The target is an NTR domain-containing protein from oysters (Ostreidae), and the sequence used here may represent a single domain of it.

Target sequence: MVYLCVLVGLSSMITQTLCCKCPTLTREQQFCNSDFSLVGKPVGKFLTNDKNSTVHVIQVRLFNHLPLNVGPHYIELESPISQTGCGIQLEIGHDYVFNAIFLGGIRGKITKCGWNEKWAEVPEVLRRPLLMNSIPCPEVLNPAQIEAFFDYHN

Starting minibinder, 88 residues: QNQQILRLFKKFIREFKEGDEEERKKLIEEAIKFAENSDDELLKLFAKRLKKEAEKGDDKKVLRLFARYFIRFARKNNLKFDFYELLQ

Modelled complex:
Amino acid sequence: MVYLCVLVGLSSMITQTLCCKCPTLTREQQFCNSDFSLVGKPVGKFLTNDKNSTVHVIQVRLFNHLPLNVGPHYIELESPISQTGCGIQLEIGHDYVFNAIFLGGIRGKITKCGWNEKWAEVPEVLRRPLLMNSIPCPEVLNPAQIEAFFDYHN
Amino acid sequence: QNQQILRLFKKFIREFKEGDEEERKKLIEEAIKFAENSDDELLKLFAKRLKKEAEKGDDKKVLRLFARYFIRFARKNNLKFDFYELLQ
Repeated sequence: MVYLCVLVGLSSMITQTLCCKCPTLTREQQFCNSDFSLVGKPVGKFLTNDKNSTVHVIQVRLFNHLPLNVGPHYIELESPISQTGCGIQLEIGHDYVFNAIFLGGIRGKITKCGWNEKWAEVPEVLRRPLLMNSIPCPEVLNPAQIEAFFDYHN
Repeated sequence: QNQQILRLFKKFIREFKEGDEEERKKLIEEAIKFAENSDDELLKLFAKRLKKEAEKGDDKKVLRLFARYFIRFARKNNLKFDFYELLQ
């Protein structure tokens, strides 16, 4: 993947890059640092009122390692449109694994900085632990990684 | 303690729905004090974040942050919940 940094002036004194910059984390770390994880299929999308984000409607197959009495059959995953917001494009009709930050209700946030990937592209060694909810998450978390992840996505 | 965190979360959900600003501030202060006095490093990080957002006066961000912590707490302790109960 080639990140193209285009300098775009927001004012006469300041030029901003359009690059997405992410903390360096493994898939397992991204899974453990998310608020919730699920396997599901995008079935539609709409824009937020401010038009800065796309809300993806996801048909849920299962929530990974989330102890629910009753989980929703559909969840909404919000993604920024801009490159600097680290937005993601999704293909309708394909199963994905998603690792999201909770925004309230049935809405979460996903970006390129989280583990959000077509199911077909997930390594076999990770598919079964995802489905069986057995990816180990260390009890002693790295606070700097958690803090960066929370602050980056707020 | 697990039961104290559950009680605090249930109080937050009730007060958020009922709209009493003064009671929300008291609950936020209680949650911060509880987290600051914990031996749990994640709870202490939670307290720092709560204080920062509370100083900004954004009650909705504070409640969201507490709900995020609750989700992670429930995951760690295998405590079943209803997804719909989280700040809707």

The site on the target comprises the Cys32 to Asp35 segment, a loop from His65 to Pro72, a strand and loop around Phe102, and a helix bearing Ile146 and Phe150. The binder meets it with helices 3 and 4 and its C-terminal loop. All structures and outcomes described here are computational predictions, not measurements. Replacements are always in the binder, and target residues are identified as such.

## Variant 1: positions 35 and 67

Given p.Ala35Gly and p.Ala67Gly, predicted binding rises above that of the starting design. Position 35, in helix 2, has no steady target contact before or after. In helix 4, Ala67 rests against target Phe102, which Gly67 only grazes. Elsewhere, Phe83 gains a backbone hydrogen bond with target Val70, while Lys76 loses its salt bridge to target Glu139. Removing a methyl group may let the binder settle differently, but neither replacement is tested alone. Both are carried forward in the running best.

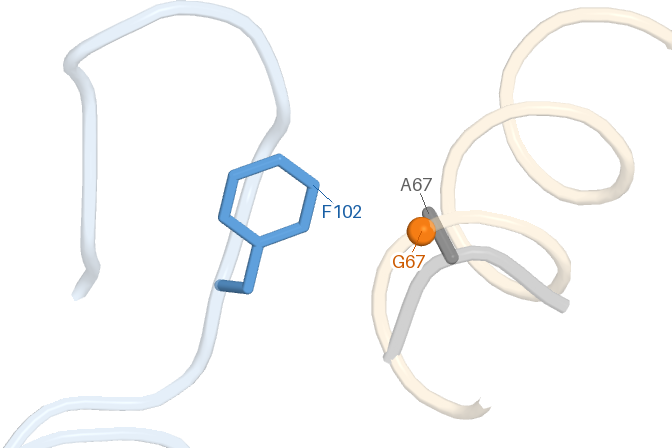
Position 67 in p.Ala67Gly beside target Phe102, with the old side chain gray, the new residue orange and target residues blue. Each close-up shows one of several predicted models, with close polar atoms joined by dashes; a bond that most other predictions lack is treated as absent in the text.

## Variant 2: positions 45 and 49

Binding is modelled for p.Leu45Gln and p.Arg49Ala, which together neither help nor hurt appreciably. In helix 3, Leu45 touches target Pro143, whereas Gln45 hydrogen-bonds to the backbone of target Leu141. Ala49 gives up the arginine's contact with target Glu147. This edge of the interface seems tolerant, and the running best stands.

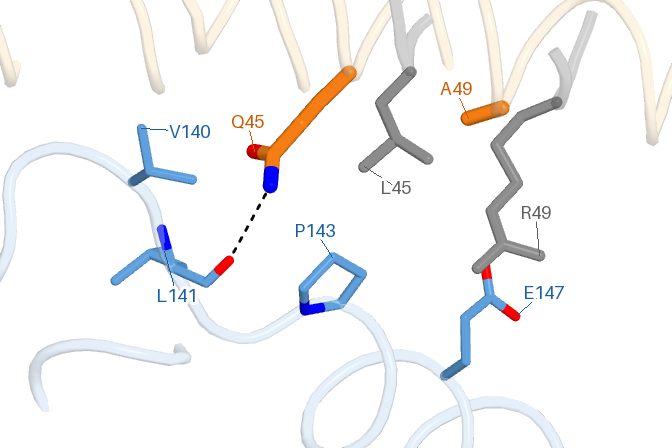
The replacements p.Leu45Gln and p.Arg49Ala with target Leu141, Pro143 and Glu147.

## Variant 3: positions 72 and 83

The binder carrying p.Arg72Tyr and p.Phe83Leu greatly underperforms the running best in predicted binding. Arg72 forms a salt bridge with target Asp35 and hydrogen-bonds to the backbone of target Asn33 and Ser34; Tyr72 finds no steady partner. Leu83 stays among the target's hydrophobic residues but lacks the backbone bond to target Val70. Either loss could contribute.

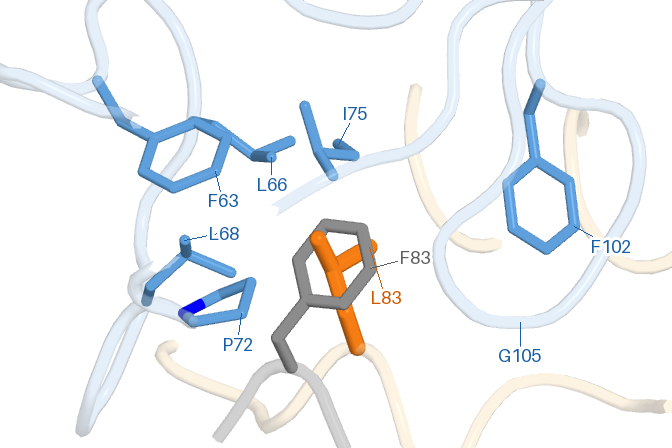
The replacement p.Phe83Leu among target Phe63, Leu66, Leu68 and Pro72.

## Variant 4: positions 68 and 74

Together, p.Arg68His and p.Ala74Ile push predicted binding sharply downward. Arg68 lies against target Ile101 and Phe102 and forms a salt bridge with target Asp35. The shorter, mostly neutral histidine offers that aspartate only a hydrogen bond. Ile74 makes fuller contact with target Pro67 than alanine does, apparently without compensating.

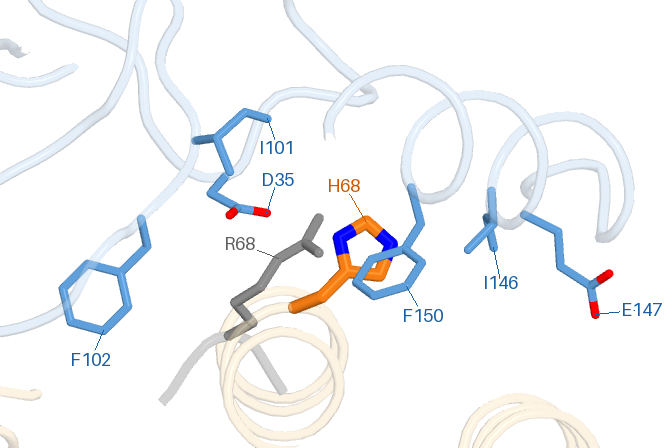
The replacement p.Arg68His with target Asp35, Ile101, Phe102 and Phe150.

## Variant 5: positions 72 and 86

Given p.Arg72Gln and p.Leu86Trp, predicted binding drops steeply. Gln72 touches target Phe149 instead of bonding to target Asn33, Ser34 and Asp35. Trp86, like the leucine, contacts target Phe102. The lost polar network is a plausible cause, although the bulk of tryptophan may also matter.

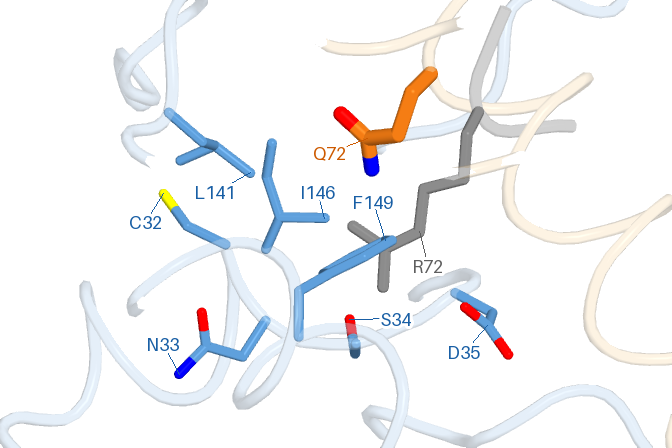
The replacement p.Arg72Gln with target Asn33, Ser34, Asp35 and Phe149.

## Variant 6: positions 71 and 86

Binding is computed for p.Ile71Lys and p.Leu86Phe, which hurt it severely. Both original residues lie against target Phe102. The variant cannot be placed reliably, so its contacts are unknown, but burying a lysine's charge in this hydrophobic patch would probably be costly.

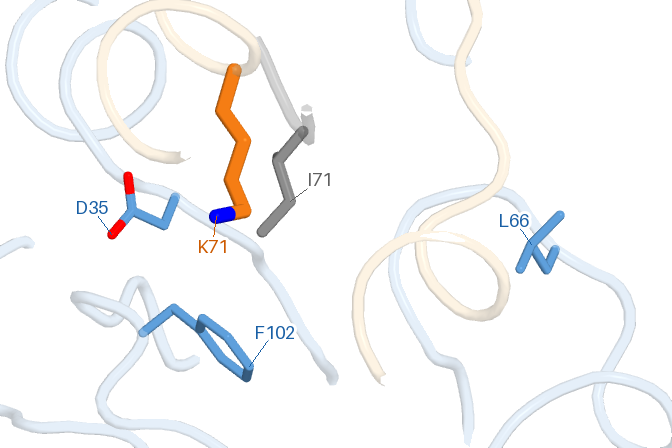
The replacement p.Ile71Lys with target Asp35, Leu66 and Phe102.

## Variant 7: positions 75 and 76

With p.Arg75Ser and p.Lys76Ile, the binder is predicted to fall far short of the running best. Arg75 hydrogen-bonds to the backbone of target Cys32, Ser34 and Asp35, whereas the short serine merely brushes the target loop around Leu66. Ile76 loses a marginal contact with target Glu139. Arg72 also loses its bonds to the target backbone, suggesting that the two arginines support each other.

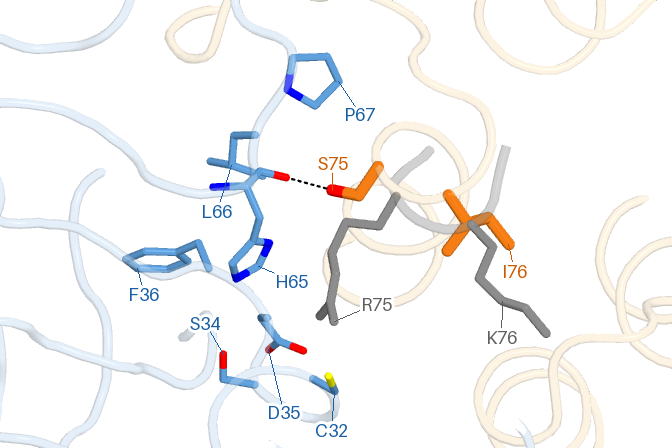
The replacements p.Arg75Ser and p.Lys76Ile with target Cys32, Ser34, Asp35 and Leu66.

## Variant 8: positions 72 and 82

The pair p.Arg72Ile and p.Asp82Val drives computed binding far downward. Isoleucine has no side-chain donors to sustain the arginine's bonds and lies against target Leu141 and Phe149 instead. Val82 loses the contact with target Val70. The binder shifts, and Arg68 and Ile71 part from target Phe102. New hydrophobic contacts with the target helix appear to be a poor exchange.

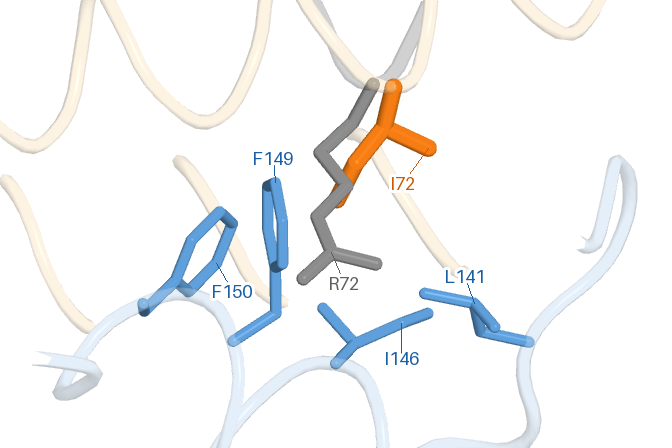
The replacement p.Arg72Ile near target Leu141 and Phe149, with the old binder laid onto the new pose.

## Variant 9: positions 64 and 83

Given p.Arg64Val and p.Phe83Tyr, predicted binding rises. Val64 gives up a hydrogen bond to the backbone of target Leu103 but still touches that residue and adds target Phe102, a nonpolar surface suited to valine. Tyr83 keeps the phenylalanine's contacts with target Leu66, Leu68, Pro72 and Ile106 and its backbone bond to target Val70. It also hydrogen-bonds to the backbone of target Gly105, presumably through the added hydroxyl. Either replacement may supply the gain, and both join the running best.

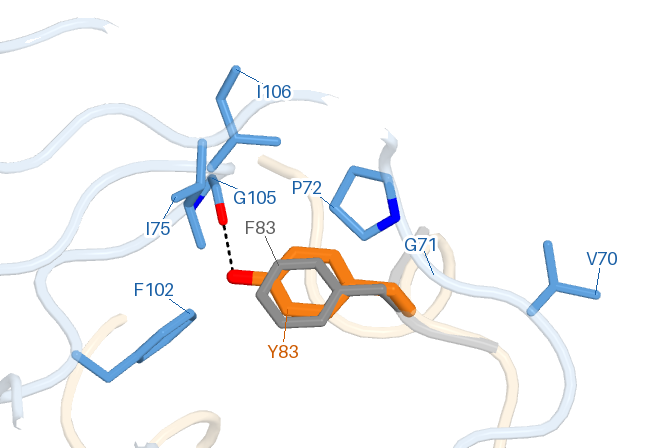
The replacement p.Phe83Tyr with target Val70, Pro72, Gly105 and Ile106.

## Variant 10: positions 41 and 87

Binding is modelled for p.Glu41Pro and p.Leu87Val, which leave it about the same. Glu41 has no steady partner, and Pro41 only skims target Pro143. Leu87 rests on target Gly105, which the shorter valine scarcely reaches. Both positions seem peripheral, and neither replacement is kept.

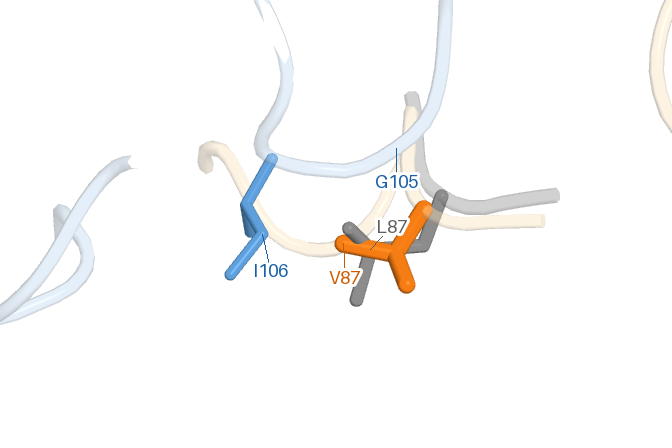
The replacement p.Leu87Val beside target Gly105 and Ile106.

## Variant 11: positions 75 and 81

The binder carrying p.Arg75Lys and p.Phe81Ile underperforms the running best in predicted binding. Lys75 retains hydrogen bonds to the backbone of target Ser34 and Asp35 but loses those to target Cys32 and His65. Ile81 preserves the backbone pairing with target Pro67 and Asn69, although its packing moves from target Pro67 to Leu66. Lysine's single amino group probably cannot bridge as many acceptors as arginine's broad guanidinium group.

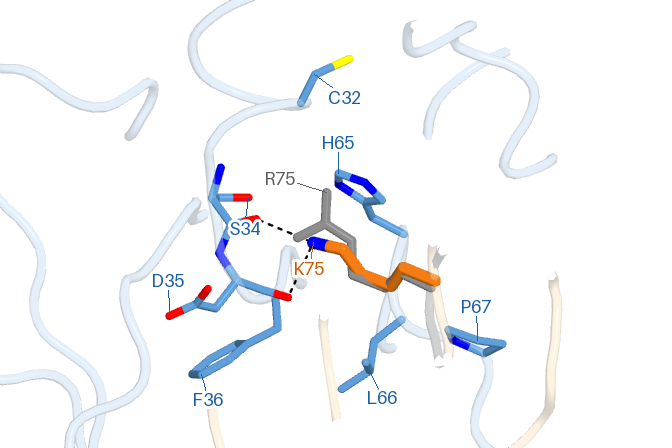
The replacement p.Arg75Lys with target Cys32, Ser34, Asp35 and His65.

## Variant 12: positions 75 and 80

Together, p.Arg75Gln and p.Lys80Met push predicted binding steeply downward. They remove the arginine that links target Asp35 and His65, and the lysine lying along target Pro67 and Asn69. No dependable arrangement of the complex emerges, so a cost from losing these charged side chains can only be inferred.

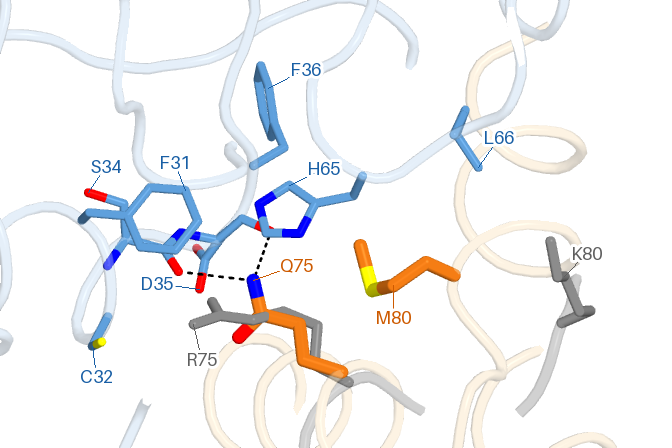
The replacements p.Arg75Gln and p.Lys80Met with target Cys32, Asp35, His65 and Leu66.

## Variant 13: positions 71 and 83

Given p.Ile71Pro and p.Tyr83Glu, expected binding drops sharply. The binder's placement is uncertain, but chemistry suggests two causes. Proline may distort helix 4 where Ile71 meets target Phe102, and glutamate brings a charge to the hydrophobic target pocket that holds the tyrosine ring.

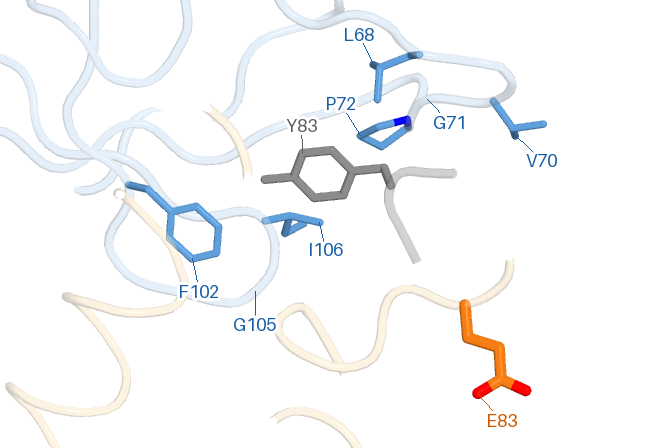
The replacement p.Tyr83Glu near target Leu68, Pro72 and Ile106, with the variant laid onto the earlier design's pose.

## Variant 14: positions 39 and 84

Binding is computed for p.Asp39Lys and p.Tyr84Leu, which make little difference. Neither loop position has a steady target contact before or after, which probably explains why even a charge reversal is tolerated. The running best is unchanged.

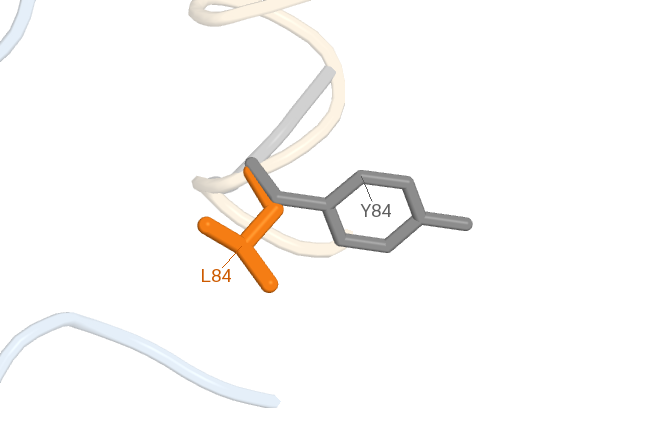
The replacement p.Tyr84Leu, with no target residue near enough to be drawn.

## Variant 15: positions 75 and 80

Bearing p.Arg75Thr and p.Lys80Trp, the binder trails far behind the running best in predicted binding. Its position on the target is unresolved. Threonine is probably too short to reach the target backbone that Arg75 binds, and tryptophan may fit poorly beside target Pro67 and Asn69.

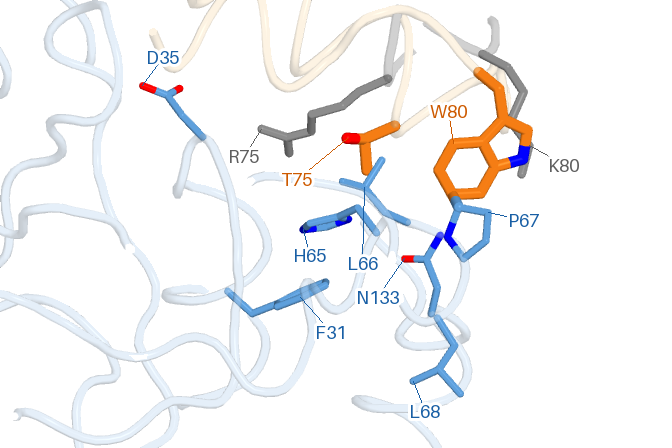
The replacements p.Arg75Thr and p.Lys80Trp with target Asp35, His65, Pro67 and Leu68.

## Variant 16: positions 75 and 80

The pair p.Arg75Lys and p.Lys80Glu sends modelled binding far downward. No trustworthy contacts can be read from the model. Variant 11 also has Lys75 and suffers less, hinting that a negative charge near target Pro67 and Asn69 adds a penalty, although the two variants also differ at position 81.

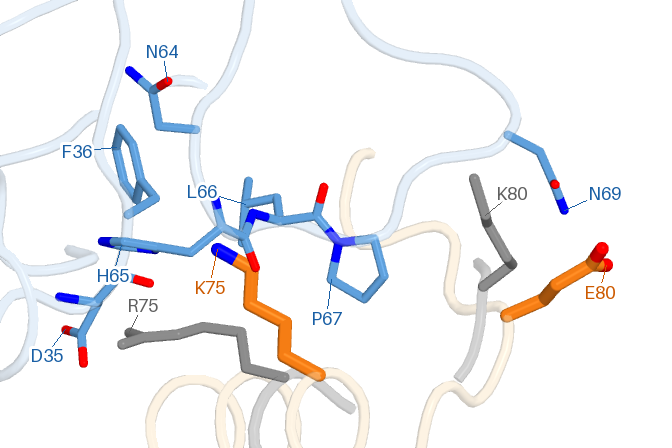
The replacements p.Arg75Lys and p.Lys80Glu near target Asp35, Pro67 and Asn69, with the variant laid onto the earlier design's pose.

## Variant 17: positions 68 and 82

Given p.Arg68Tyr and p.Asp82Leu, predicted binding drops heavily. Tyr68 hydrogen-bonds to the backbone of target Asn33 and Ile146 and nestles against the target helix, but the salt bridge to target Asp35 is gone. Leu82 loses target Val70, and the binder shifts. As in variant 8, new contacts seem unable to make up for disturbing the original arrangement.

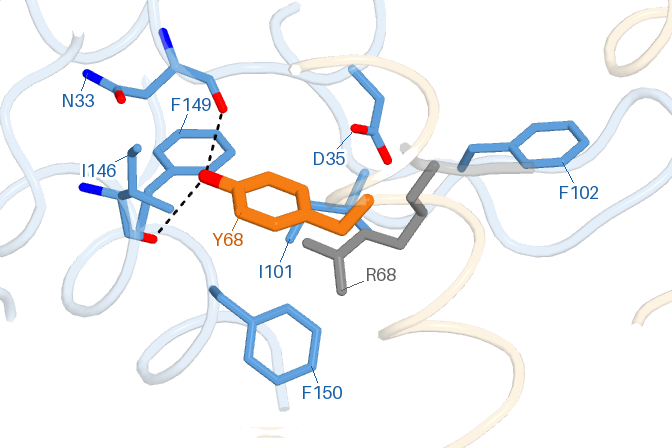
The replacement p.Arg68Tyr with target Asn33, Asp35, Ile146 and Phe150.

## Variant 18: positions 68 and 75

Binding is modelled for p.Arg68Gln and p.Arg75Phe, which hurt it greatly. Both arginines engage target Asp35, one at its side chain and the other at its backbone. The prediction settles on no reliable complex, plausibly because glutamine lacks the charge and phenylalanine the side-chain hydrogen-bond donors.

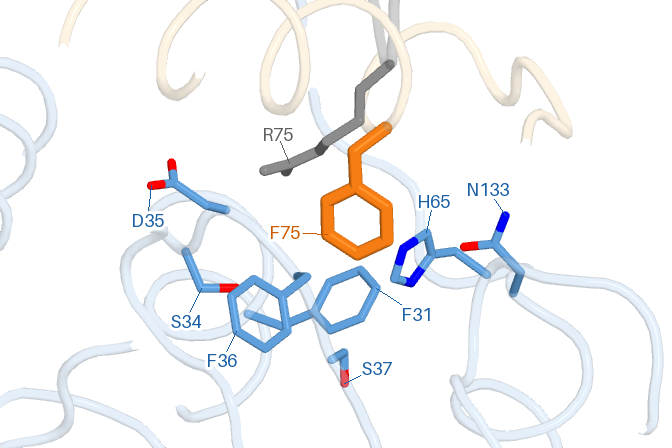
The replacement p.Arg75Phe with target Ser34, Asp35, Phe36 and His65.

## The resulting design

The best design overall is variant 9, which carries p.Ala35Gly, p.Arg64Val, p.Ala67Gly and p.Phe83Tyr. It is predicted to bind better than the starting design, and its interface is modelled with confidence.

Final sequence: QNQQILRLFKKFIREFKEGDEEERKKLIEEAIKFGENSDDELLKLFAKRLKKEAEKGDDKKVLVLFGRYFIRFARKNNLKFDYYELLQ

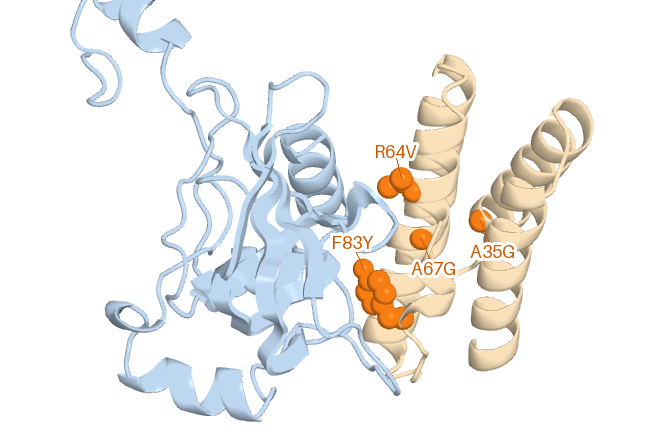
The whole final complex, with the target pale blue, the binder pale orange and the side chains that differ from the start as orange spheres.

The predictions favor arginines at binder positions 68, 72 and 75, on successive turns of helix 4. Arg68 and Arg72 pair with the charge of target Asp35, while Arg72 and Arg75 donate hydrogen bonds to the target backbone from Cys32 to Asp35. Every variant replacing one of them fares worse, even with lysine at 75, though each also carries a second replacement.

Beside this polar center, the models favor nonpolar Val64, Ile71 and Leu86 around target Phe102, with a very small residue at 67. In the C-terminal loop, they favor aromatic Phe81 and Tyr83, whose backbones pair with the target loop and whose rings cover its hydrophobic residues, with Lys80 and Asp82 retained alongside. Binder positions 39, 41, 45, 49, 84 and 87 tolerate the replacements tried. The predictions argue against charge or proline at the hydrophobic positions 71 and 83, and against trading the arginine network for extra hydrophobic contact with the target helix.